A binder for this winged helix-turn-helix domain-containing protein, from an Acidobacteriota bacterium, faced a problem of mixed chemistry. The largely helical site set aromatic side chains, which favor burial, beside acidic ones, which need polar partners to replace the water they lose. Every structure and binding outcome here was predicted by computation, and none was measured.

Target: MVIQQIGETAGRIWHTLDEEGELRVSTLKRQVDVPEPIVYMALGWLAREDKLEVKPQGRTFVVRLK

Starting antibody Fv: VH: QVQLVQSGAEVKKPGSSVKVSCKASGGTSSKNPISWVRQAPGQGLEWMGWITIISGTTNYAQKFQGRVIITADESSNTAYMELNSLKSEDTAVYYCAKIDLGSGYYNYRDGIFGLNIWGQGTMVTVSS VL: DIVLTQTPLSLPVSLGDQASISCRSSQSLVDERGIPRAHWYLQKPGQSPKLLIYKMSNRFSGVPDRFSGSGSGTDFTLKISRVEAEDLGVYFCSQKLSRGIYTFGAGTKLELK

Co-folded model of the target and the binder:
């Protein structure tokens, strides 16, 4: 189920940021090991729930838990 | 299920160094950092630091800053802990450990937060 | 650094006894999101530590229901309703705040009288 996978990935991202702090999105994609579209949908999930700070860094983003 | 397999026991002289390996195999959910924890005979657990295998980011406990070097090789999925300038007080079992979050739907509160995967331990004896 | 103080350090029991082990933290381990960041490990003789209880009260997979955990922000307790032989060993409380370091209590040795 794609929706279930997005939710699970959102949880995994949250735990990764909880342990490691701020990460580049490119690093985060490698650590969660799911298709790239799922990663971005999960980041959107967390952002909608007001769980992320998202900061531009050049042409990419860094993310951390609020 | 993730497994962590460590290198074998070592006997070292004071002033030397030791490098212990920890190979991760099996599950890859989240690829959380690998921690190193030691235990002197009859003593409690001391966390030394962690590394992420993919990015090589490290975090060291203040007690071990300057003496410990934690590294990783992503291609072999192996972490290493090197402890320099060994003293008899460094005689201990050295463990690697990590969090394996598993699978299933998770709210961020519902995940596993403790170190649930441990290596078998590596005995390091420092004696003259 | 967060200091965890375990009591008792040694707990002699007979099989079938109830056992209670306490851990006190130098600061609250329940954060503003209500997440209790305290855990319990069991180390049996000759073995690696094993996760027993996470987030203060959640039994890890395969842990029998005779183990229970409870507590507040600074004080938390592990209880064993009926000690069995496989429960003997050293129990460690532990904490890991967000992006903090791990710390452990000194351990409680559960042993036969």
């Amino acid at each position: 189920m794609v929706i279930q996978q997005i939710g699970e990935t959102a949880g995994r991202i949250w735990h990764t940021l909880d342990e490691e702090g701020e990460l580049r999105v490119s690093t985060l994609k490698r650590q969660v090991d799911v298709p790239e579209p799922i990663v971005y949908m999960a980041l959107g999930w967390l952002a909608r729930e007001d769980k992320l700070e998202v900061k531009p860094q050049g042409r990419t983003f860094v993310v951390r838990l609020k | 299920q993730v497994q962590l397999v460590q290198s074998g026991a070592e006997v070292k002289k004071p002033g030397s160094s030791v490098k212990v390996s920890c190979k991760a195999s099996g599950g890859t959910s989240s690829k959380n950092p690998i921690s190193w924890v030691r235990q002197a005979p009859g003593q409690g657990l001391e966390w030394m630091g962690w590394i992420t295998i993919i990015s090589g980011t490290t975090n060291y406990a203040q007690k071990f800053q300057g003496r410990v070097i934690i590294t990783a090789d992503e291609s072999s999925n192996t972490a290493y802990m090197e402890l320099n300038s060994l003293k008899s007080e460094d005689t201990a079992v050295y463990y690697c450990a990590k969090i394996d979050l598993g699978s299933g739907y998770y709210n961020y509160r519902d995940g596993i937060f403790g170190l649930n995967i441990w290596g078998q331990g590596t005995m390091v004896t420092v004696s003259s | 650094d967060i200091v965890l103080t375990q009591t008792p350090l040694s707990l002699p029991v007979s099989l079938g006894d109830q056992a209670s082990i306490s851990c006190r933290s130098s600061q609250s381990l329940v954060d503003e999101r209500g997440i209790p960041r305290a855990h319990w490990y069991l180390q049996k003789p000759g073995q690696s530590p094993k996760l027993l209880i996470y987030k203060m009260s959640n039994r890890f997979s395969g842990v029998p229901d005779r183990f229970s955990g409870s507590g507040s922000g600074t004080d938390f307790t592990l209880k064993i309703s009926r000690v069995e032989a496989e429960d003997l060993g050293v129990y460690f409380c532990s904490q890991k705040l967000s992006r903090g370091i791990y710390t452990f209590g000194a351990g409680t040795k559960l042993e036969l009288k």

HC and LC mark the antibody's heavy and light chains, each numbered sequentially. Residues without a chain label belong to the target. Each trial was made on the baseline, the best design up to that point.

## Trial 1: HC 30 and 54, LC 99

With HC S30T + HC I54V + LC R99N, predicted affinity increased, and the swaps entered the baseline. The smaller HC V54 still lay against R30 and Q31 and added a backbone hydrogen bond to R30, while HC T30 came within grazing distance of the target. LC N99 gave up contact with E20 but kept the main-chain bond to D18. New hydrogen bonds from HC T52 to E20 and LC K96 to the E19 backbone may have helped, though no one swap could be credited.

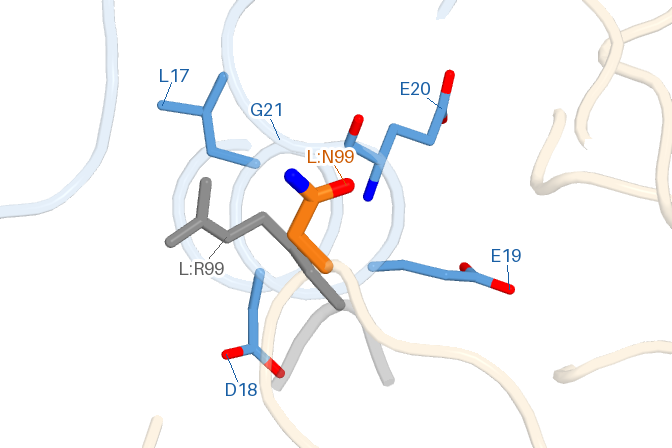
LC R99N is shown near target D18, E20 and G21, with the old side chain gray, the new one orange and target residues blue. In every panel, a dashed line is a polar contact in that particular model; a bond that most other predictions lack is treated as absent in the text.

## Trial 2: HC 31, 33 and 113

HC K31Q + HC P33I + HC F113L was expected to give a much weaker binder. HC Q31 lost the backbone hydrogen bonds that lysine had made with target Q31. HC L113 reached only H15, where the broader phenylalanine had also covered W14. Since HC I33 preserved contact with E19 and E20, the other two swaps seemed likelier causes.

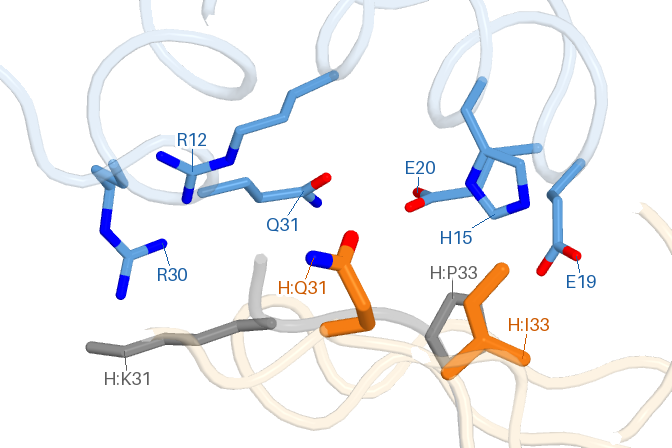
HC P33I and HC K31Q are shown with target R12, H15, E19, E20 and Q31.

## Trial 3: HC 31 and 54, LC 98

The predicted effect of HC K31S + HC V54L + LC S98A was strongly negative. Lacking a hydroxyl, LC A98 lost serine's hydrogen bonds to D18, and HC S31 touched Q31 without bonding to it. HC L54 extended to D33, but the extra packing apparently could not repay these polar losses.

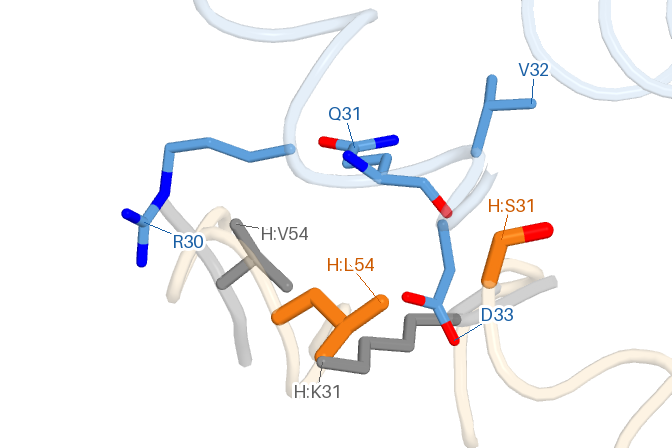
HC V54L and HC K31S appear beside target R30, Q31 and D33.

## Trial 4: HC 102 and 113, LC 98

HC G102L + HC F113I + LC S98T decreased predicted affinity. HC I113 lost hold of W14 and H15, and HC L102, like the glycine before it, found no steady partner. LC T98 still bonded to D18 but no longer to its backbone, which LC N99 also released. Either the aromatic or the polar losses could have been responsible.

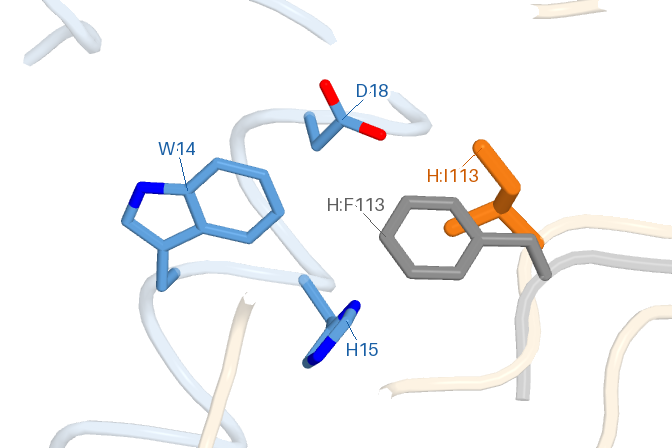
HC F113I is drawn with target W14, H15 and D18.

## Trial 5: LC 35

LC I35L left predicted affinity essentially unchanged, and the baseline kept isoleucine. Both isomers rested against W14 from CDR-L1, suggesting that this hydrophobic contact tolerated a change in branching.

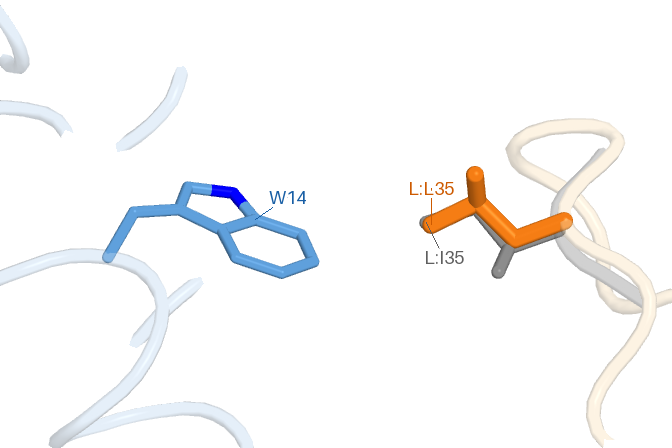
LC I35L is shown beside target W14.

## Trial 6: HC 104

The predicted effect of HC G104Y was about neutral, so it was not kept. The new CDR-H3 tyrosine leaned on E8, which glycine had only brushed, but neighboring HC Y105 lost its own packing there. One contact seemed simply to have replaced another.

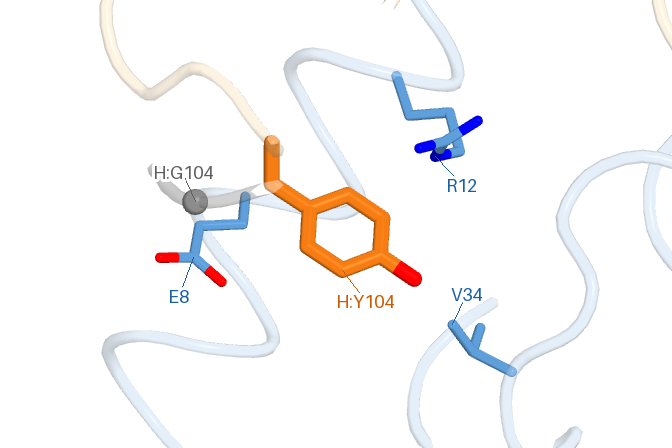
HC G104Y appears with target E8, R12 and V34.

## Trial 7: HC 99, 101 and 113

A design carrying HC I99E + HC L101I + HC F113M was expected to be a weaker binder. HC E99 put a carboxylate near E19, probably causing repulsion, and the flexible HC M113 did not maintain the ring's contacts with W14 and H15. HC I101 met H15 as leucine had, making it the least obvious culprit.

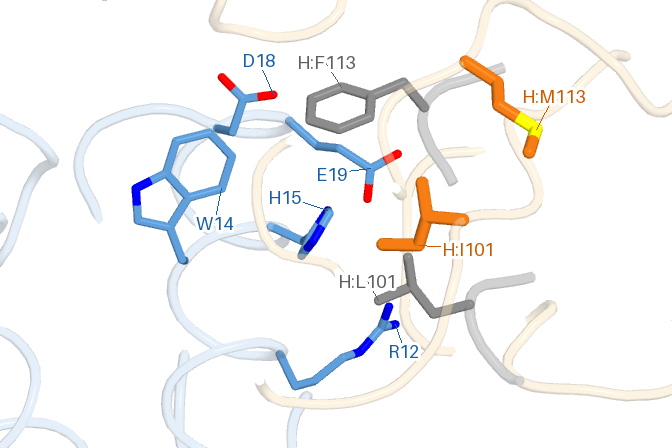
HC L101I and HC F113M are shown around target R12, W14, H15 and E19.

## Trial 8: HC 111, LC 33 and 96

After HC G111L + LC R33I + LC K96R, predicted affinity decreased sharply. LC I33 forfeited arginine's salt bridge to D18, its packing with L65 and its bond to the K66 backbone. LC R96 supplied another bridge to D18 and HC L111 settled against H15, but HC F113 and LC I35 both came away from W14. The new contacts appeared to be poor substitutes.

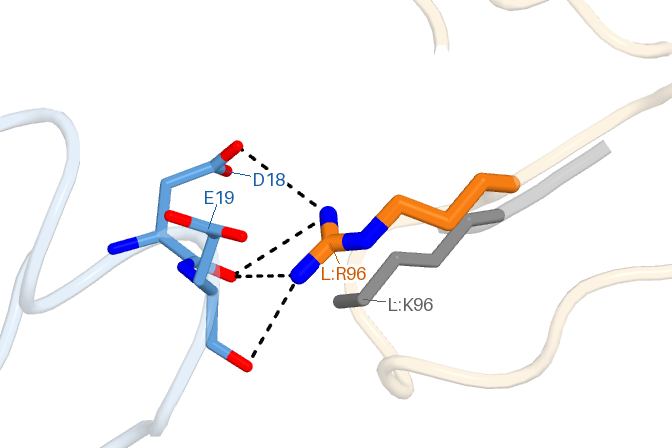
LC K96R is drawn beside target D18 and E19.

## Trial 9: HC 101

HC L101F had a positive predicted effect and joined the baseline. Leucine at this CDR-H3 position had engaged only H15, whereas phenylalanine spanned H15, T16 and E19. The gain belonged to this swap alone, plausibly because a broad, flat ring covered more of the helix.

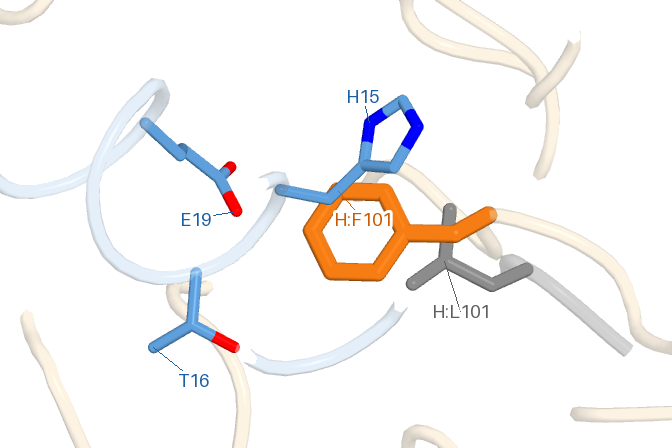
HC L101F is shown with target H15, T16 and E19.

## Trial 10: HC 54 and 101, LC 99

HC V54I + HC F101I + LC N99R lowered predicted affinity. HC I101 touched R12 and H15 but gave up T16 and E19. The other swaps restored starting residues, and the hydrogen bonds to R30, E20 and E19 gained in trial 1 disappeared. The result was consistent with undoing both earlier gains.

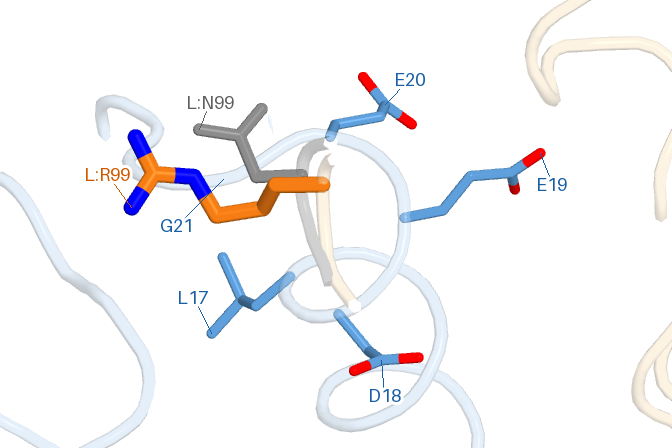
LC N99R appears alongside target D18, E19, E20 and G21.

## Trial 11: HC 112

HC I112S was expected to make a weaker binder. Isoleucine had only skimmed H15, and serine gained a hydrogen bond to D18, yet adjacent HC F113 lost W14 and H15. The isoleucine may have mattered chiefly by holding CDR-H3 in a shape that presented its neighbor's ring.

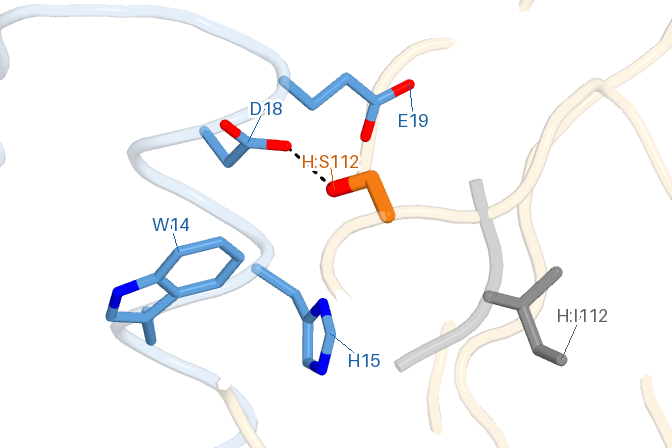
HC I112S is shown near target W14, H15 and D18, with the old binder overlaid on the new pose.

## Trial 12: HC 33 and 104, LC 36

HC P33L + HC G104L + LC P36S increased predicted affinity, and all three were carried forward. Where glycine had hardly reached E8, HC L104 bonded to it through the backbone and lay across G11, R12 and H15. HC L33 retained E19 and E20, and LC S36 stayed off the target. The contacts pointed toward HC L104, although removing two prolines could also have let the loops settle differently.

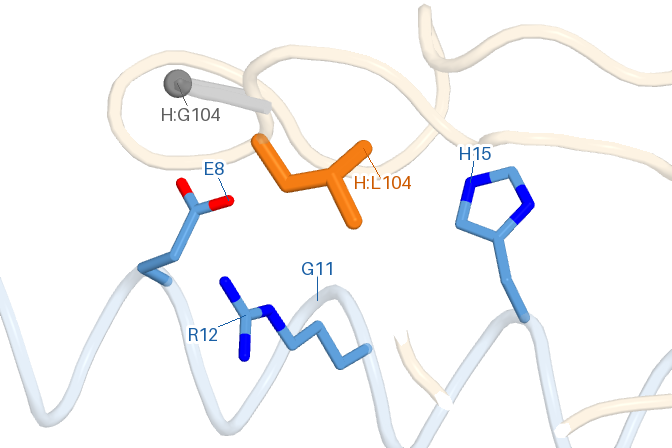
HC G104L is drawn with target E8, G11, R12 and H15.

## Trial 13: HC 30, LC 37 and 102

For HC T30I + LC R37K + LC Y102N, the predicted effect was negative. HC I30 lost threonine's contact with Q31, and LC N102 lost a faint one with E19. LC K37 preserved the salt bridge to D18, but LC S98 and LC N99 each lost a hydrogen bond to that residue, suggesting that charge pairing alone was insufficient there.

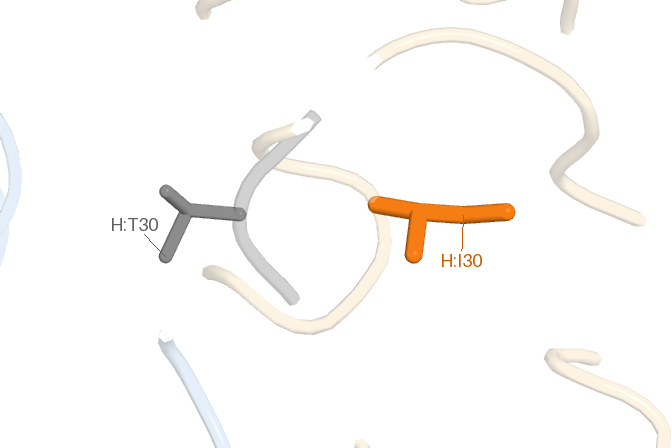
HC T30I is shown with the old binder overlaid on the new pose and no target residue near enough to draw.

## Trial 14: HC 31, 99 and 113

HC K31N + HC I99P + HC F113D brought a large decrease in predicted affinity. HC D113 replaced the ring on W14 and H15 with a negative charge near D18 and E19, a likely source of repulsion. HC N31 also lost the backbone bonds to Q31, and HC P99 scarcely reached E19, against which isoleucine had packed.

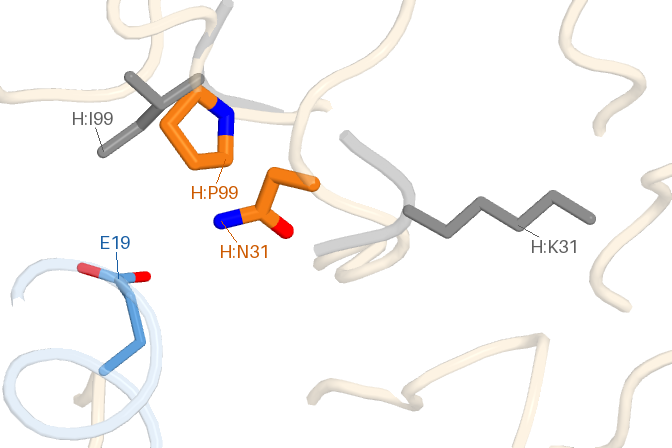
HC K31N and HC I99P appear near target E19, with the old binder overlaid on the new pose.

## Trial 15: HC 33 and 105, LC 98

The variant HC L33K + HC Y105S + LC S98M was expected to bind more weakly. HC K33 added hydrogen bonds and a salt bridge with E20 where leucine had only packed. However, LC M98 lost serine's bonds to D18, and HC S105 lost the Q4 contact and the backbone bond to E8. These losses may have masked any benefit from the complementary charge.

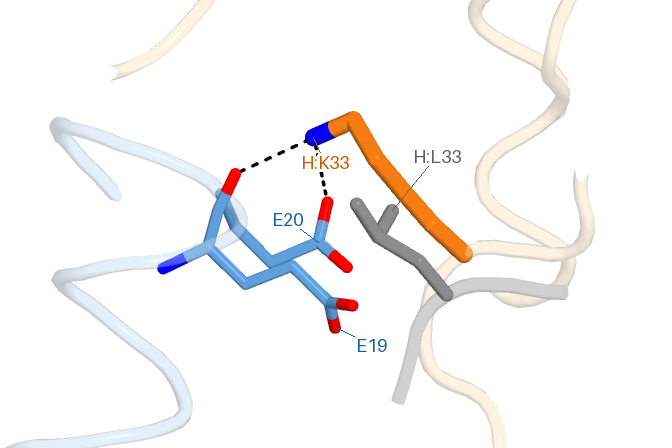
HC L33K is shown beside target E19 and E20.

## Trial 16: HC 32

With HC N32T alone, predicted affinity decreased. This CDR-H1 asparagine had both lain against E19 and hydrogen-bonded to it, while threonine made only glancing contact. Its hydroxyl probably lacked the reach of the amide.

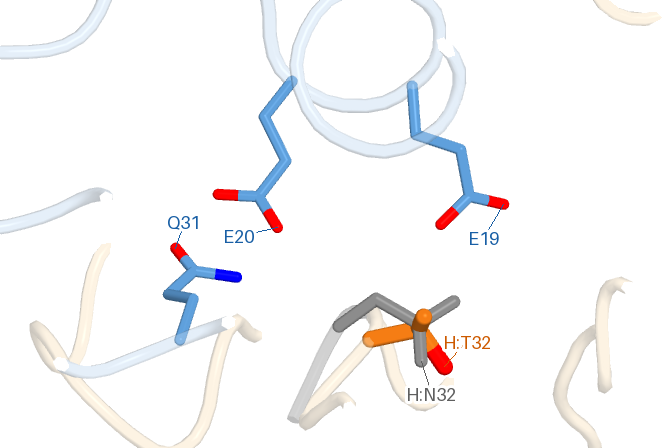
HC N32T is drawn with target E19, E20 and Q31.

## Trial 17: HC 101 and 108, LC 35

HC F101E + HC Y108W + LC I35R had a strongly negative predicted effect. The complex could not be modelled reliably, so no new contacts were available to explain it. In the baseline, HC F101 had covered H15 and E19, LC I35 had met W14, and HC Y108 had nestled among G11, W14 and L46 while bonding to H15 and E49.

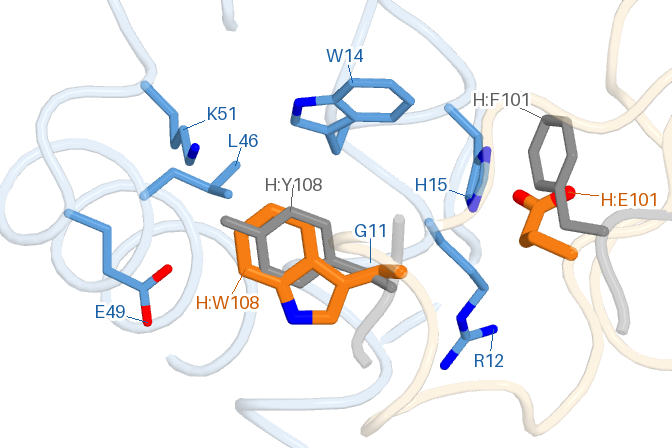
HC Y108W and HC F101E are shown with target G11, W14, H15, L46 and E49.

## What the target asked for

The best design came from trial 12 and was expected to be a far stronger binder than the start. It carried HC S30T + HC P33L + HC I54V + HC L101F + HC G104L + LC P36S + LC R99N.

Final design: VH: QVQLVQSGAEVKKPGSSVKVSCKASGGTSTKNLISWVRQAPGQGLEWMGWITIVSGTTNYAQKFQGRVIITADESSNTAYMELNSLKSEDTAVYYCAKIDFGSLYYNYRDGIFGLNIWGQGTMVTVSS VL: DIVLTQTPLSLPVSLGDQASISCRSSQSLVDERGISRAHWYLQKPGQSPKLLIYKMSNRFSGVPDRFSGSGSGTDFTLKISRVEAEDLGVYFCSQKLSNGIYTFGAGTKLELK

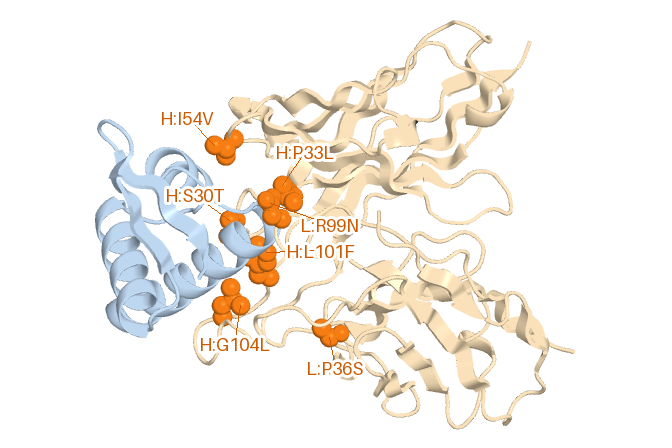
The whole final complex is shown with the target pale blue, the binder pale orange and side chains changed from the start as orange spheres.

The predictions favored hydrophobic cover for the helix around W14 and H15: rings at HC 101, 108 and 113, leucine at HC 104, and isoleucine or leucine at LC 35. Of these, only the benefit of HC F101 was isolated. The acidic patch called for precisely placed polar groups, with LC R33, LC R37, the LC S98 hydroxyl and the LC N99 backbone on D18, and the HC N32 amide on E19. At R30 and Q31, the favored design used backbone hydrogen bonds from HC K31 and HC V54, plus a salt bridge from framework HC E74 to R30.

The predictions disfavored a shorter polar side chain at HC 32 and serine in place of HC I112. Designs that placed acids near D18 and E19, or replaced HC K31, HC F113 or LC S98, also consistently fared worse, though always with other swaps present. New contacts tended to pay only when the existing aromatic packing and hydrogen bonds survived.